# Reshaping a nanobody for an Adhaeribacter RNA ligase family protein

The target is a 2'-5' RNA ligase family protein from Adhaeribacter: MVAVVSLLDAKHTRMVNEIIADLERIFGLKGVKITADPHITWLICEVEKLTELKSYLKEVAGQTTSVQVKTTGIGIFTGEHPVIFVPVIRADGFNQVHAELFRGIRTFSRQTVNFYDPDNWVPHISLALRDTTSDLLPQIVQYLNQRTYNWKIQLDNISILKNEANQYLLDETYMFANSVKVG

The starting nanobody, numbered sequentially like the target: QVQLQESGGGLVQAGDSLRLSCAASGRTDDNYYMGWFRQAPGKEREFVAASGSGTNYADSVKGRFTISRNNAKNTVYLQMNSLKPEDTAVYYCVATVLKAKNPGDIVESEYYWGQGTQVTVSS

Structure prediction before any mutation:
């Protein structure tokens, strides 16, 4: 299993990490830390041809100019262990990158995870998962509602996270064309 | 929780065609994918084809093998054309059930294997 993601810019990485740290300090929530730094997931796949996938992703990144995305609010994927996240708005440019990645990644993969297919995809930045409970949810929402989540995030990379021992760890990062940013 | 039954194997000549079938019973969630692996004598089990969000093939079978699926019967087919002696193997049907309740959760895969069907391609 690999996840194809974009890491956030430095500013928003710090902001999300501060929120995650606060959720740990206040509620004991650590589940989100089994993934790499804050990111937006494009696709998750069972890879057949990893070397070719990497070459493809490097080529796509080199042909992609920086993508600005907007976020708003907080969202919840409901259930026994709710996922709490910042939703990402699906604007045309963001959707076009996703559609290209979906088309190409399937040629190097045994399977893709259908939650990330174009018709199912709800792009998001995770704040808490796995160790959340229904009992804590009202308090978490009350705490998070003290902030706004209307962000403009510059995406400048495609990155690979590898699943190793139930953790998604950063493997490689490919920068977009003209991805010069204020750090 | 998923049970798989392969059929359609046998002995054929090089250049012949053969069609494998695999019927699944049990759980039929939208998250489950079906496919084929094979294992030749003295070799590791290798990927052949999968049917899920789309289709994928091993390079060694592209253009010769076609995977198709009848969702109403929960059955996957492998049409094998232009068979070669190196295609001789036990062919295993596989079903994968994804264990994730939400898009943001860690995705875990469970694999269910059939008993296998022998395909022998003589020169």
């Amino acid at each position: 299993m690999v996840a194809v993601v974009s890491l956030l810019d430095a500013k928003h990485t710090r902001m999300v990490n501060e929120i995650i740290a606060d959720l740990e300090r206040i509620f004991g929530l650590k589940g989100v830390k089994i993934t790499a730094d804050p990111h937006i997931t494009w696709l998750i796949c069972e890879v057949e041809k990893l070397t070719e996938l990497k070459s493809y992703l490097k080529e796509v990144a080199g042909q992609t100019t920086s993508v600005q995305v907007k976020t708003t609010g907080i969202g919840i994927f409901t259930g026994e262990h709710p996922v709490i996240f910042v939703p990402v708005i699906r604007a045309d440019g963001f959707n076009q990158v996703h559609a290209e990645l979906f088309r190409g990644i399937r040629t190097f993969s045994r399977q893709t995870v259908n939650f990330y297919d174009p018709d199912n995809w709800v792009p998001h930045i995770s704040l808490a998962l796995r160790d959340t409970t229904s009992d804590l949810l009202p308090q978490i929402v009350q705490y998070l509602n003290q902030r706004t989540y209307n962000w403009k995030i510059q995406l400048d990379n495609i990155s690979i996270l590898k699943n190793e021992a139930n953790q998604y760890l950063l493997d490689e990062t490919y920068m977009f064309a003209n991805s010069v940013k204020v750090g | 929780q998923v049970q798989l039954q392969e059929s359609g194997g046998g002995l054929v000549q090089a250049g012949d065609s053969l069609r494998l079938s695999c019927a699944a019973s049990g759980r039929t969630d939208d998250n489950y994918y079906m496919g084929w692996f094979r294992q030749a004598p003295g070799k590791e089990r290798e990927f052949v084809a999968a049917s899920g969000s789309g289709t994928n093939y091993a390079d060694s079978v592209k253009g010769r093998f076609t995977i198709s699926r009848n969702n109403a019967k929960n059955t996957v087919y492998l049409q094998m054309n232009s068979l070669k002696p190196e295609d001789t193997a036990v062919y295993y049907c596989v079903a994968t059930v994804l264990k994730a309740k939400n898009p943001g959760d860690i995705v875990e895969s469970e694999y269910y294997w059939g008993q296998g069907t022998q395909v022998t391609v003589s020169s």

Every structure and outcome here is a computed prediction, not a measurement.

1. What does arginine in place of Gly54 do in the binder's CDR2? The modelled interaction gets stronger. Glycine only grazes the target's Arg106, whereas arginine forms a salt bridge with its Glu48, hydrogen-bonds to its Thr107 backbone and rests against its Thr107 and Ser109. That reach plausibly outweighs a like charge near the target's Lys49, which also loses its salt bridge to the binder's Asp59. This becomes the working design.

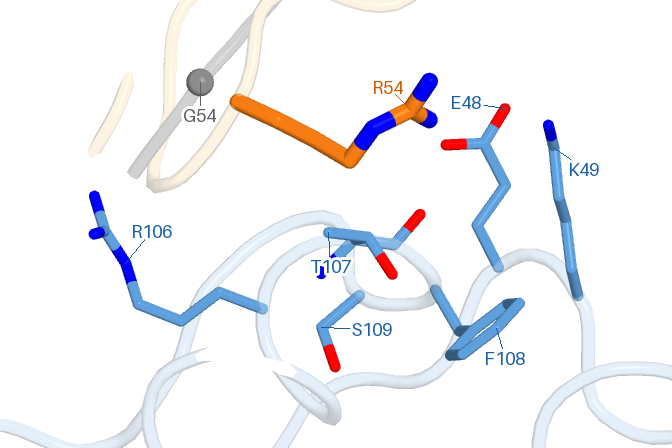
Arginine in place of Gly54 near the target's Glu48, Lys49 and Thr107, with the old binder overlaid on the new pose, the old residue gray, the new orange and the target blue. In every panel, a dashed line is a polar contact in that particular model; the text counts only contacts that most of the models share.

2. How does the binder fare with serine in place of Asp30, histidine in place of Tyr33, alanine in place of Ser53 and proline in place of Asn102? It comes out far behind in the prediction, with no reliable pose. In the working design, Tyr33 hydrogen-bonds to the target's Glu46 and Ser53 to its Thr112 backbone, while Asn102 bonds to its Thr78 backbone. Alanine and proline lack polar side chains for such bonds, though no single substitution can be blamed.

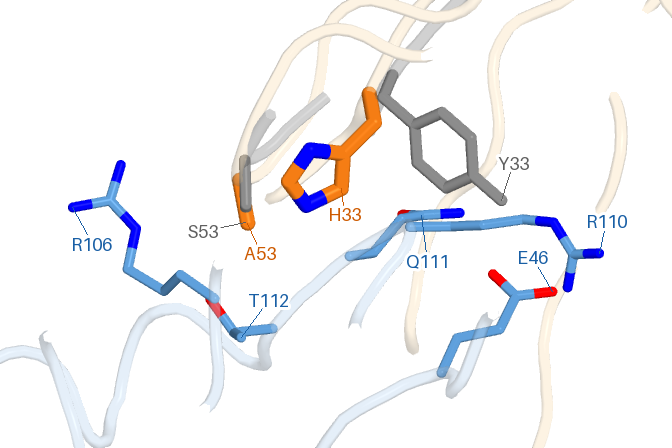
Alanine in place of Ser53 and histidine in place of Tyr33, with the target's Glu46 and Arg110 to Thr112.

3. What about aspartate in place of both Ser53 and Asn56, serine in place of Asp105 and proline in place of Ser109? Predicted affinity is higher. Asp53 keeps serine's bonds to the backbone of the target's Arg110 and Thr112 and adds a salt bridge to its Arg106, a likely source of the gain. Meanwhile Asp56 trades a hydrogen bond to the target's Glu48 for a like-charge encounter, Pro109 gives up a bond to its Glu46, and position 105 stays peripheral. All four substitutions enter the working design.

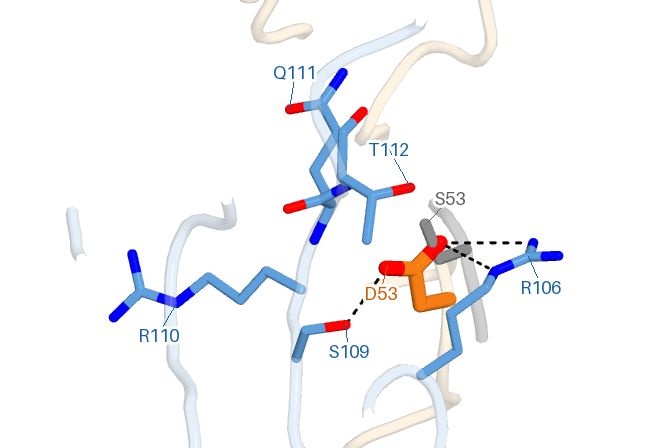
Aspartate in place of Ser53, beside the target's Arg106 and Ser109 to Thr112.

4. How does CDR3 respond to glycine in place of Ala100, glutamine in place of Pro103 and aspartate in place of Ile106? The variant underperforms in silico. Gln103 gains bonds to the backbone of the target's Asn120 and Val122, and Asp106 forms a salt bridge with its Arg130. But packing from position 100 on the target's Phe115 fades, as does packing from 106 on its Ile34, and 103 loses its backbone bond to the target's Tyr116. The new polar contacts may not repay those losses.

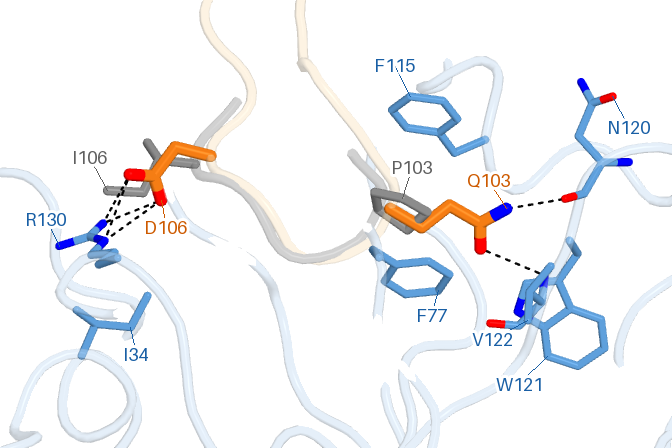
Glutamine in place of Pro103 and aspartate in place of Ile106, with the target's Ile34, Phe115, Val122 and Arg130.

5. What follows from histidine in place of Asp29, in CDR1? The modelled interaction gets weaker. Aspartate only brushes the target's Asn114, and histidine finds no lasting partner. The binder's Asp53 also stops packing on the target's Ser109, but these small shifts do not really explain the result.

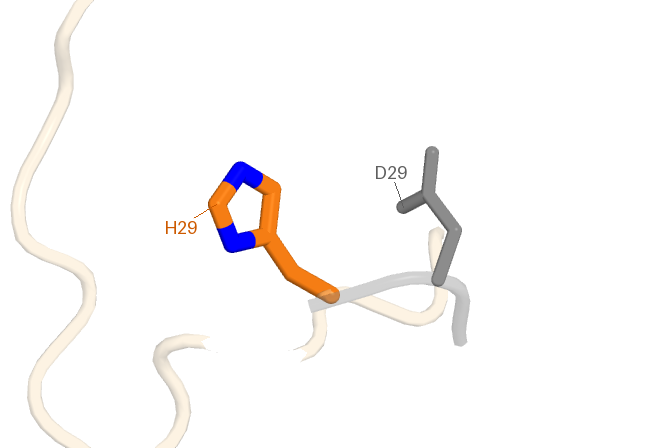
Histidine in place of Asp29, with the old binder overlaid on the new pose and no target residue near enough to draw.

6. What happens with tryptophan in place of Tyr33, glutamate in place of Asp53, leucine in place of Arg54 and valine in place of Asn102? The set is predicted to destabilize the complex severely, leaving its arrangement uncertain. Asp53 and Arg54 normally fit along the target's Arg106 to Thr112 stretch. Glutamate may be too long for that fit, and leucine cannot make arginine's side-chain hydrogen bonds, although the other two substitutions could matter as much.

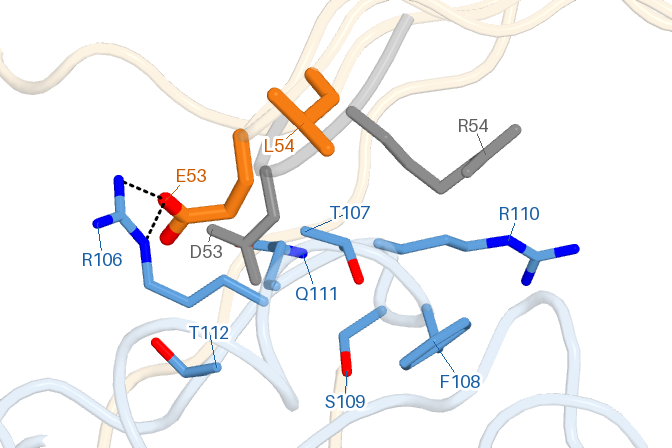
Glutamate in place of Asp53 and leucine in place of Arg54, along the target's Arg106 to Thr112.

7. Where do proline in place of Ile106, asparagine in place of Glu108 and aspartate in place of Tyr111 take the design? It comes out far ahead in the prediction. Pro106 keeps isoleucine's packing on the target's Ile34 but leaves its Arg130, Asn108 just grazes its Asn166, and position 111 still has no stable partner. These contacts hardly explain so large a gain. Proline may steady CDR3, and elsewhere the binder's Asn31 now packs on the target's Val113 and bonds to its Asn114 backbone. The working design takes all three substitutions.

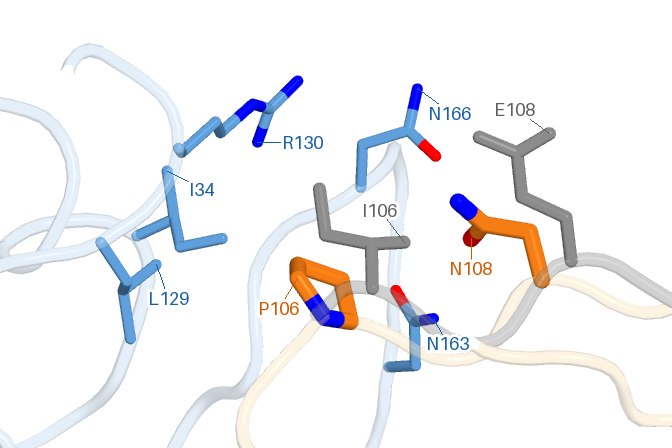
Proline in place of Ile106 and asparagine in place of Glu108, near the target's Ile34, Arg130 and Asn166.

8. What is the effect of valine in place of Asn31, in CDR1? Predicted affinity is much lower. Asparagine hydrogen-bonds to the backbone of the target's Thr112 and Asn114 and packs on its Val113 and Asn114, while valine makes no lasting contact. Exposed backbone needs a polar partner, which probably explains why a similarly sized hydrocarbon serves so poorly.

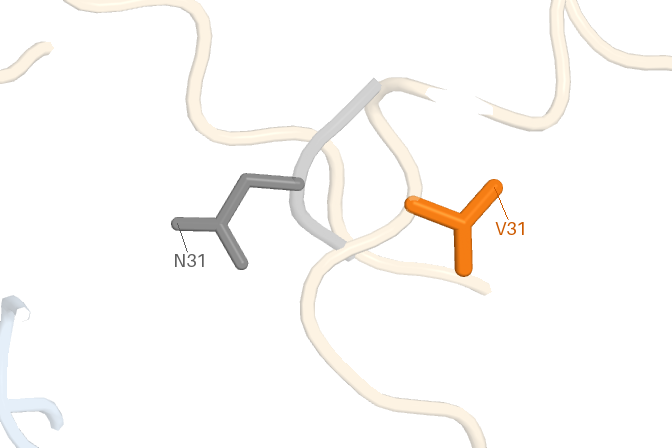
Valine in place of Asn31, with the old binder overlaid on the new pose and no target residue near enough to draw.

9. And next door, glutamine in place of Tyr32? This design underperforms in silico. Either side chain only skims the target's Gln111, but the binder's Asn31 loses its packing on the target's Val113 and Asn114 and its bond to the Asn114 backbone. The tyrosine may therefore work indirectly, holding CDR1 in position.

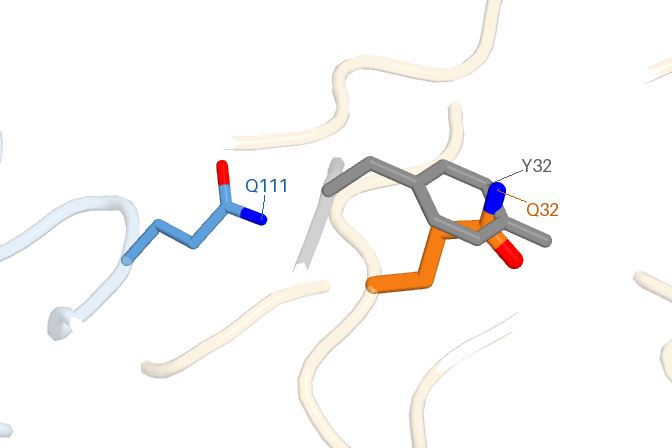
Glutamine in place of Tyr32, beside the target's Gln111.

10. What comes of leucine in place of Gly52, phenylalanine in place of both Asp56 and Leu98, and threonine in place of Pro103? The modelled interaction gets much weaker, and no dependable pose emerges. In the working design, Asp56 now forms a salt bridge with the target's Arg110, which phenylalanine cannot do. Added bulk at 52 and 98 might also crowd the target's Gln111, and threonine may fit its Phe77 and Phe115 less well than proline. These effects cannot be separated.

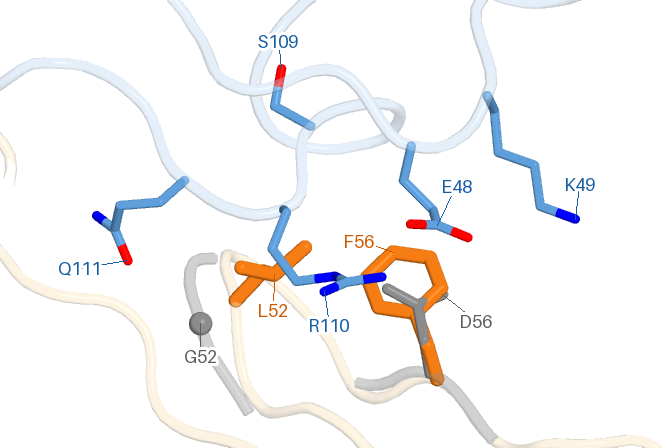
Phenylalanine in place of Asp56 and leucine in place of Gly52, overlaid on the earlier pose near the target's Glu48, Arg110 and Gln111.

11. How does leucine in place of Gly104 play out in CDR3? It is predicted to destabilize the complex badly, with no convincing pose. Glycine lies lightly against the target's Phe77, Val83, His124 and Leu129. That mostly hydrophobic patch looks inviting, but there may be no room for leucine, or the loop may need a backbone shape that glycine adopts more easily.

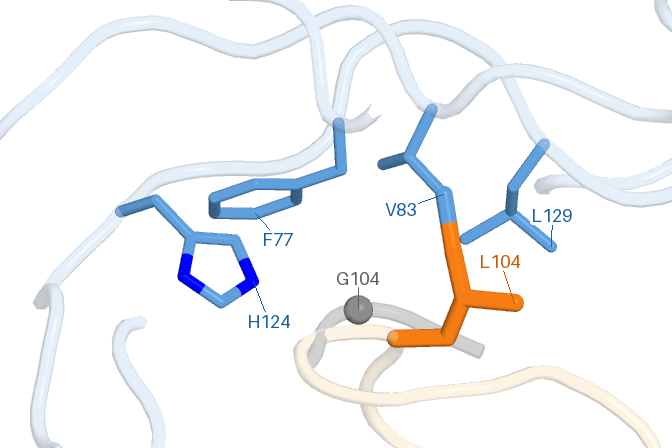
Leucine in place of Gly104, with the target's Phe77, Val83, His124 and Leu129.

12. What about phenylalanine in place of Tyr33, alanine in place of Pro103 and aspartate in place of Asn108? The variant comes out behind in the prediction. Phe33 still packs on the target's Glu46, Arg110 and Gln111, Ala103 keeps proline's contacts with its Phe77, Phe115 and Tyr116, and position 108 stays marginal. The binder's Arg54 slips off the target's Glu48, but otherwise the contacts offer little explanation.

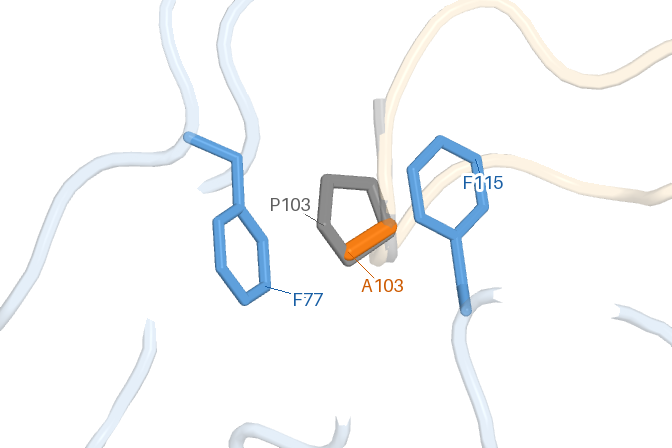
Alanine in place of Pro103, against the target's Phe77 and Phe115.

13. What results from glutamine in place of Asp53, tyrosine in place of Asn102 and phenylalanine in place of both Leu98 and Pro109? Predicted affinity is far lower, and the binder's placement is unresolved. Neutral glutamine cannot keep Asp53's salt bridge to the target's Arg106. The rings also displace smaller residues that already fit: Leu98 against the target's Gln111 and Val113, Asn102 at its Phe77 and Thr78 backbone, and Pro109 against its Met1. Any of these changes could contribute.

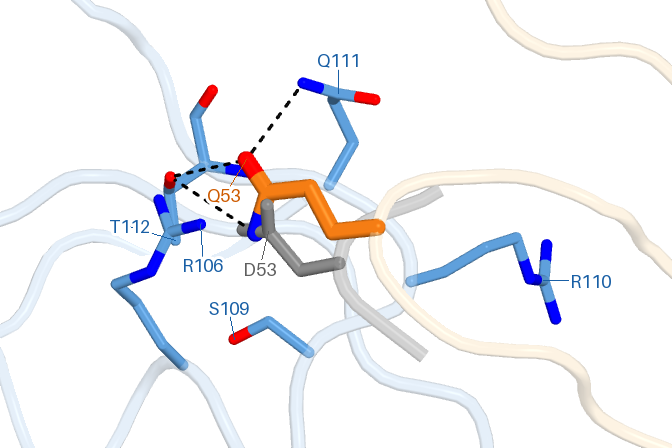
Glutamine in place of Asp53, with the target's Arg106 and Ser109 to Thr112.

14. How do aspartate in place of Asn31, serine in place of Thr96 and leucine in place of Gly104 fare together? They underperform heavily in silico, without a trustworthy pose. Aspartate lacks the amide with which Asn31 can donate hydrogen bonds to the target's backbone, while Thr96 has only a faint contact with the target's Glu46 to lose. Leu104 alone did comparable damage in step 11, so this says little about the other two.

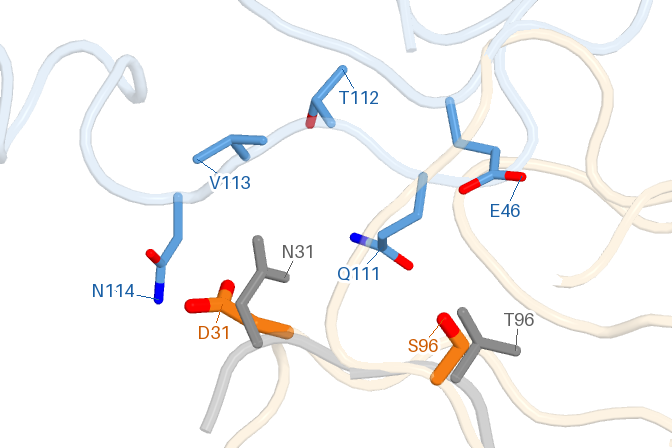
Aspartate in place of Asn31 and serine in place of Thr96, overlaid on the earlier pose near the target's Glu46 and Gln111 to Asn114.

15. What does lysine in place of Tyr33 do in CDR1? The modelled interaction gets far weaker. Tyrosine packs across the target's Glu46, Arg110 and Gln111, whereas lysine keeps only Gln111 and forms no salt bridge with Glu46. The binder's Asn31 also loses contacts with the target's Val113 and Asn114. A broad ring seems to suit this surface better than a flexible, positively charged chain.

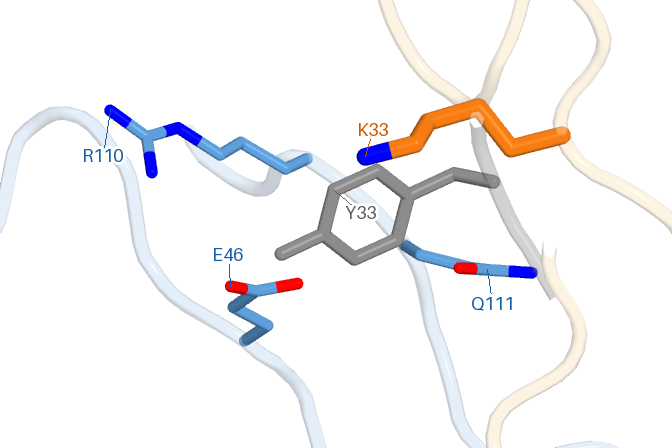
Lysine in place of Tyr33, with the target's Glu46, Arg110 and Gln111.

The best design overall is the one from step 7, which combines the substitutions of steps 1, 3 and 7. It comes out far ahead of the start in the prediction, with a confidently modelled interface: QVQLQESGGGLVQAGDSLRLSCAASGRTDDNYYMGWFRQAPGKEREFVAASGDRTDYADSVKGRFTISRNNAKNTVYLQMNSLKPEDTAVYYCVATVLKAKNPGSPVNPEDYWGQGTQVTVSS

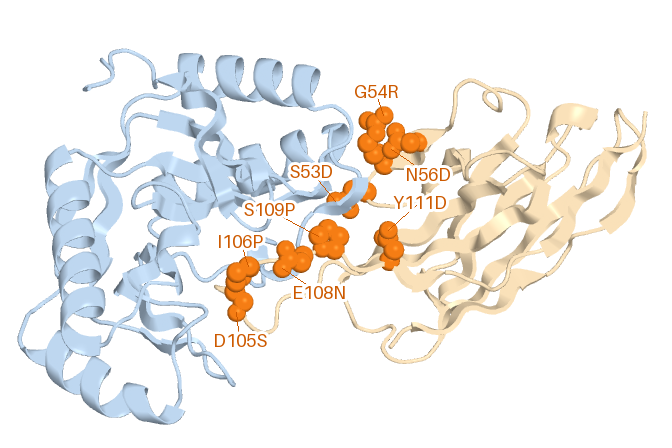
The final complex, with the target pale blue, the binder pale orange and the side chains that differ from the start as orange spheres.

Against this target, the predictions favor polar, precisely placed side chains along its Arg106 to Asn114 stretch. On the binder, that means arginine at 54 reaching the target's Thr107 backbone and Glu48, and asparagine at 31 bonding to its Thr112 and Asn114 backbone. Aspartates at 53 and 56 pair with the target's Arg106 and Arg110, though neither was tested alone. Tyrosine at 33 covers the target's Glu46, Arg110 and Gln111, and another at 32 appears to support the loop.

In CDR3, the predictions favor a compact fit. The binder's Ala100, Asn102 and Pro103 meet the target's Phe77 and Phe115 patch, Pro106 rests on its Ile34, and Leu98 and Val107 pack on its Val113. The clearest things to avoid are valine at binder position 31, lysine at 33 and leucine in place of Gly104, with smaller predicted costs for histidine at 29 and glutamine at 32. Bulkier residues at 52, 98, 102 and 109 also look unpromising, although they were only tried in combination.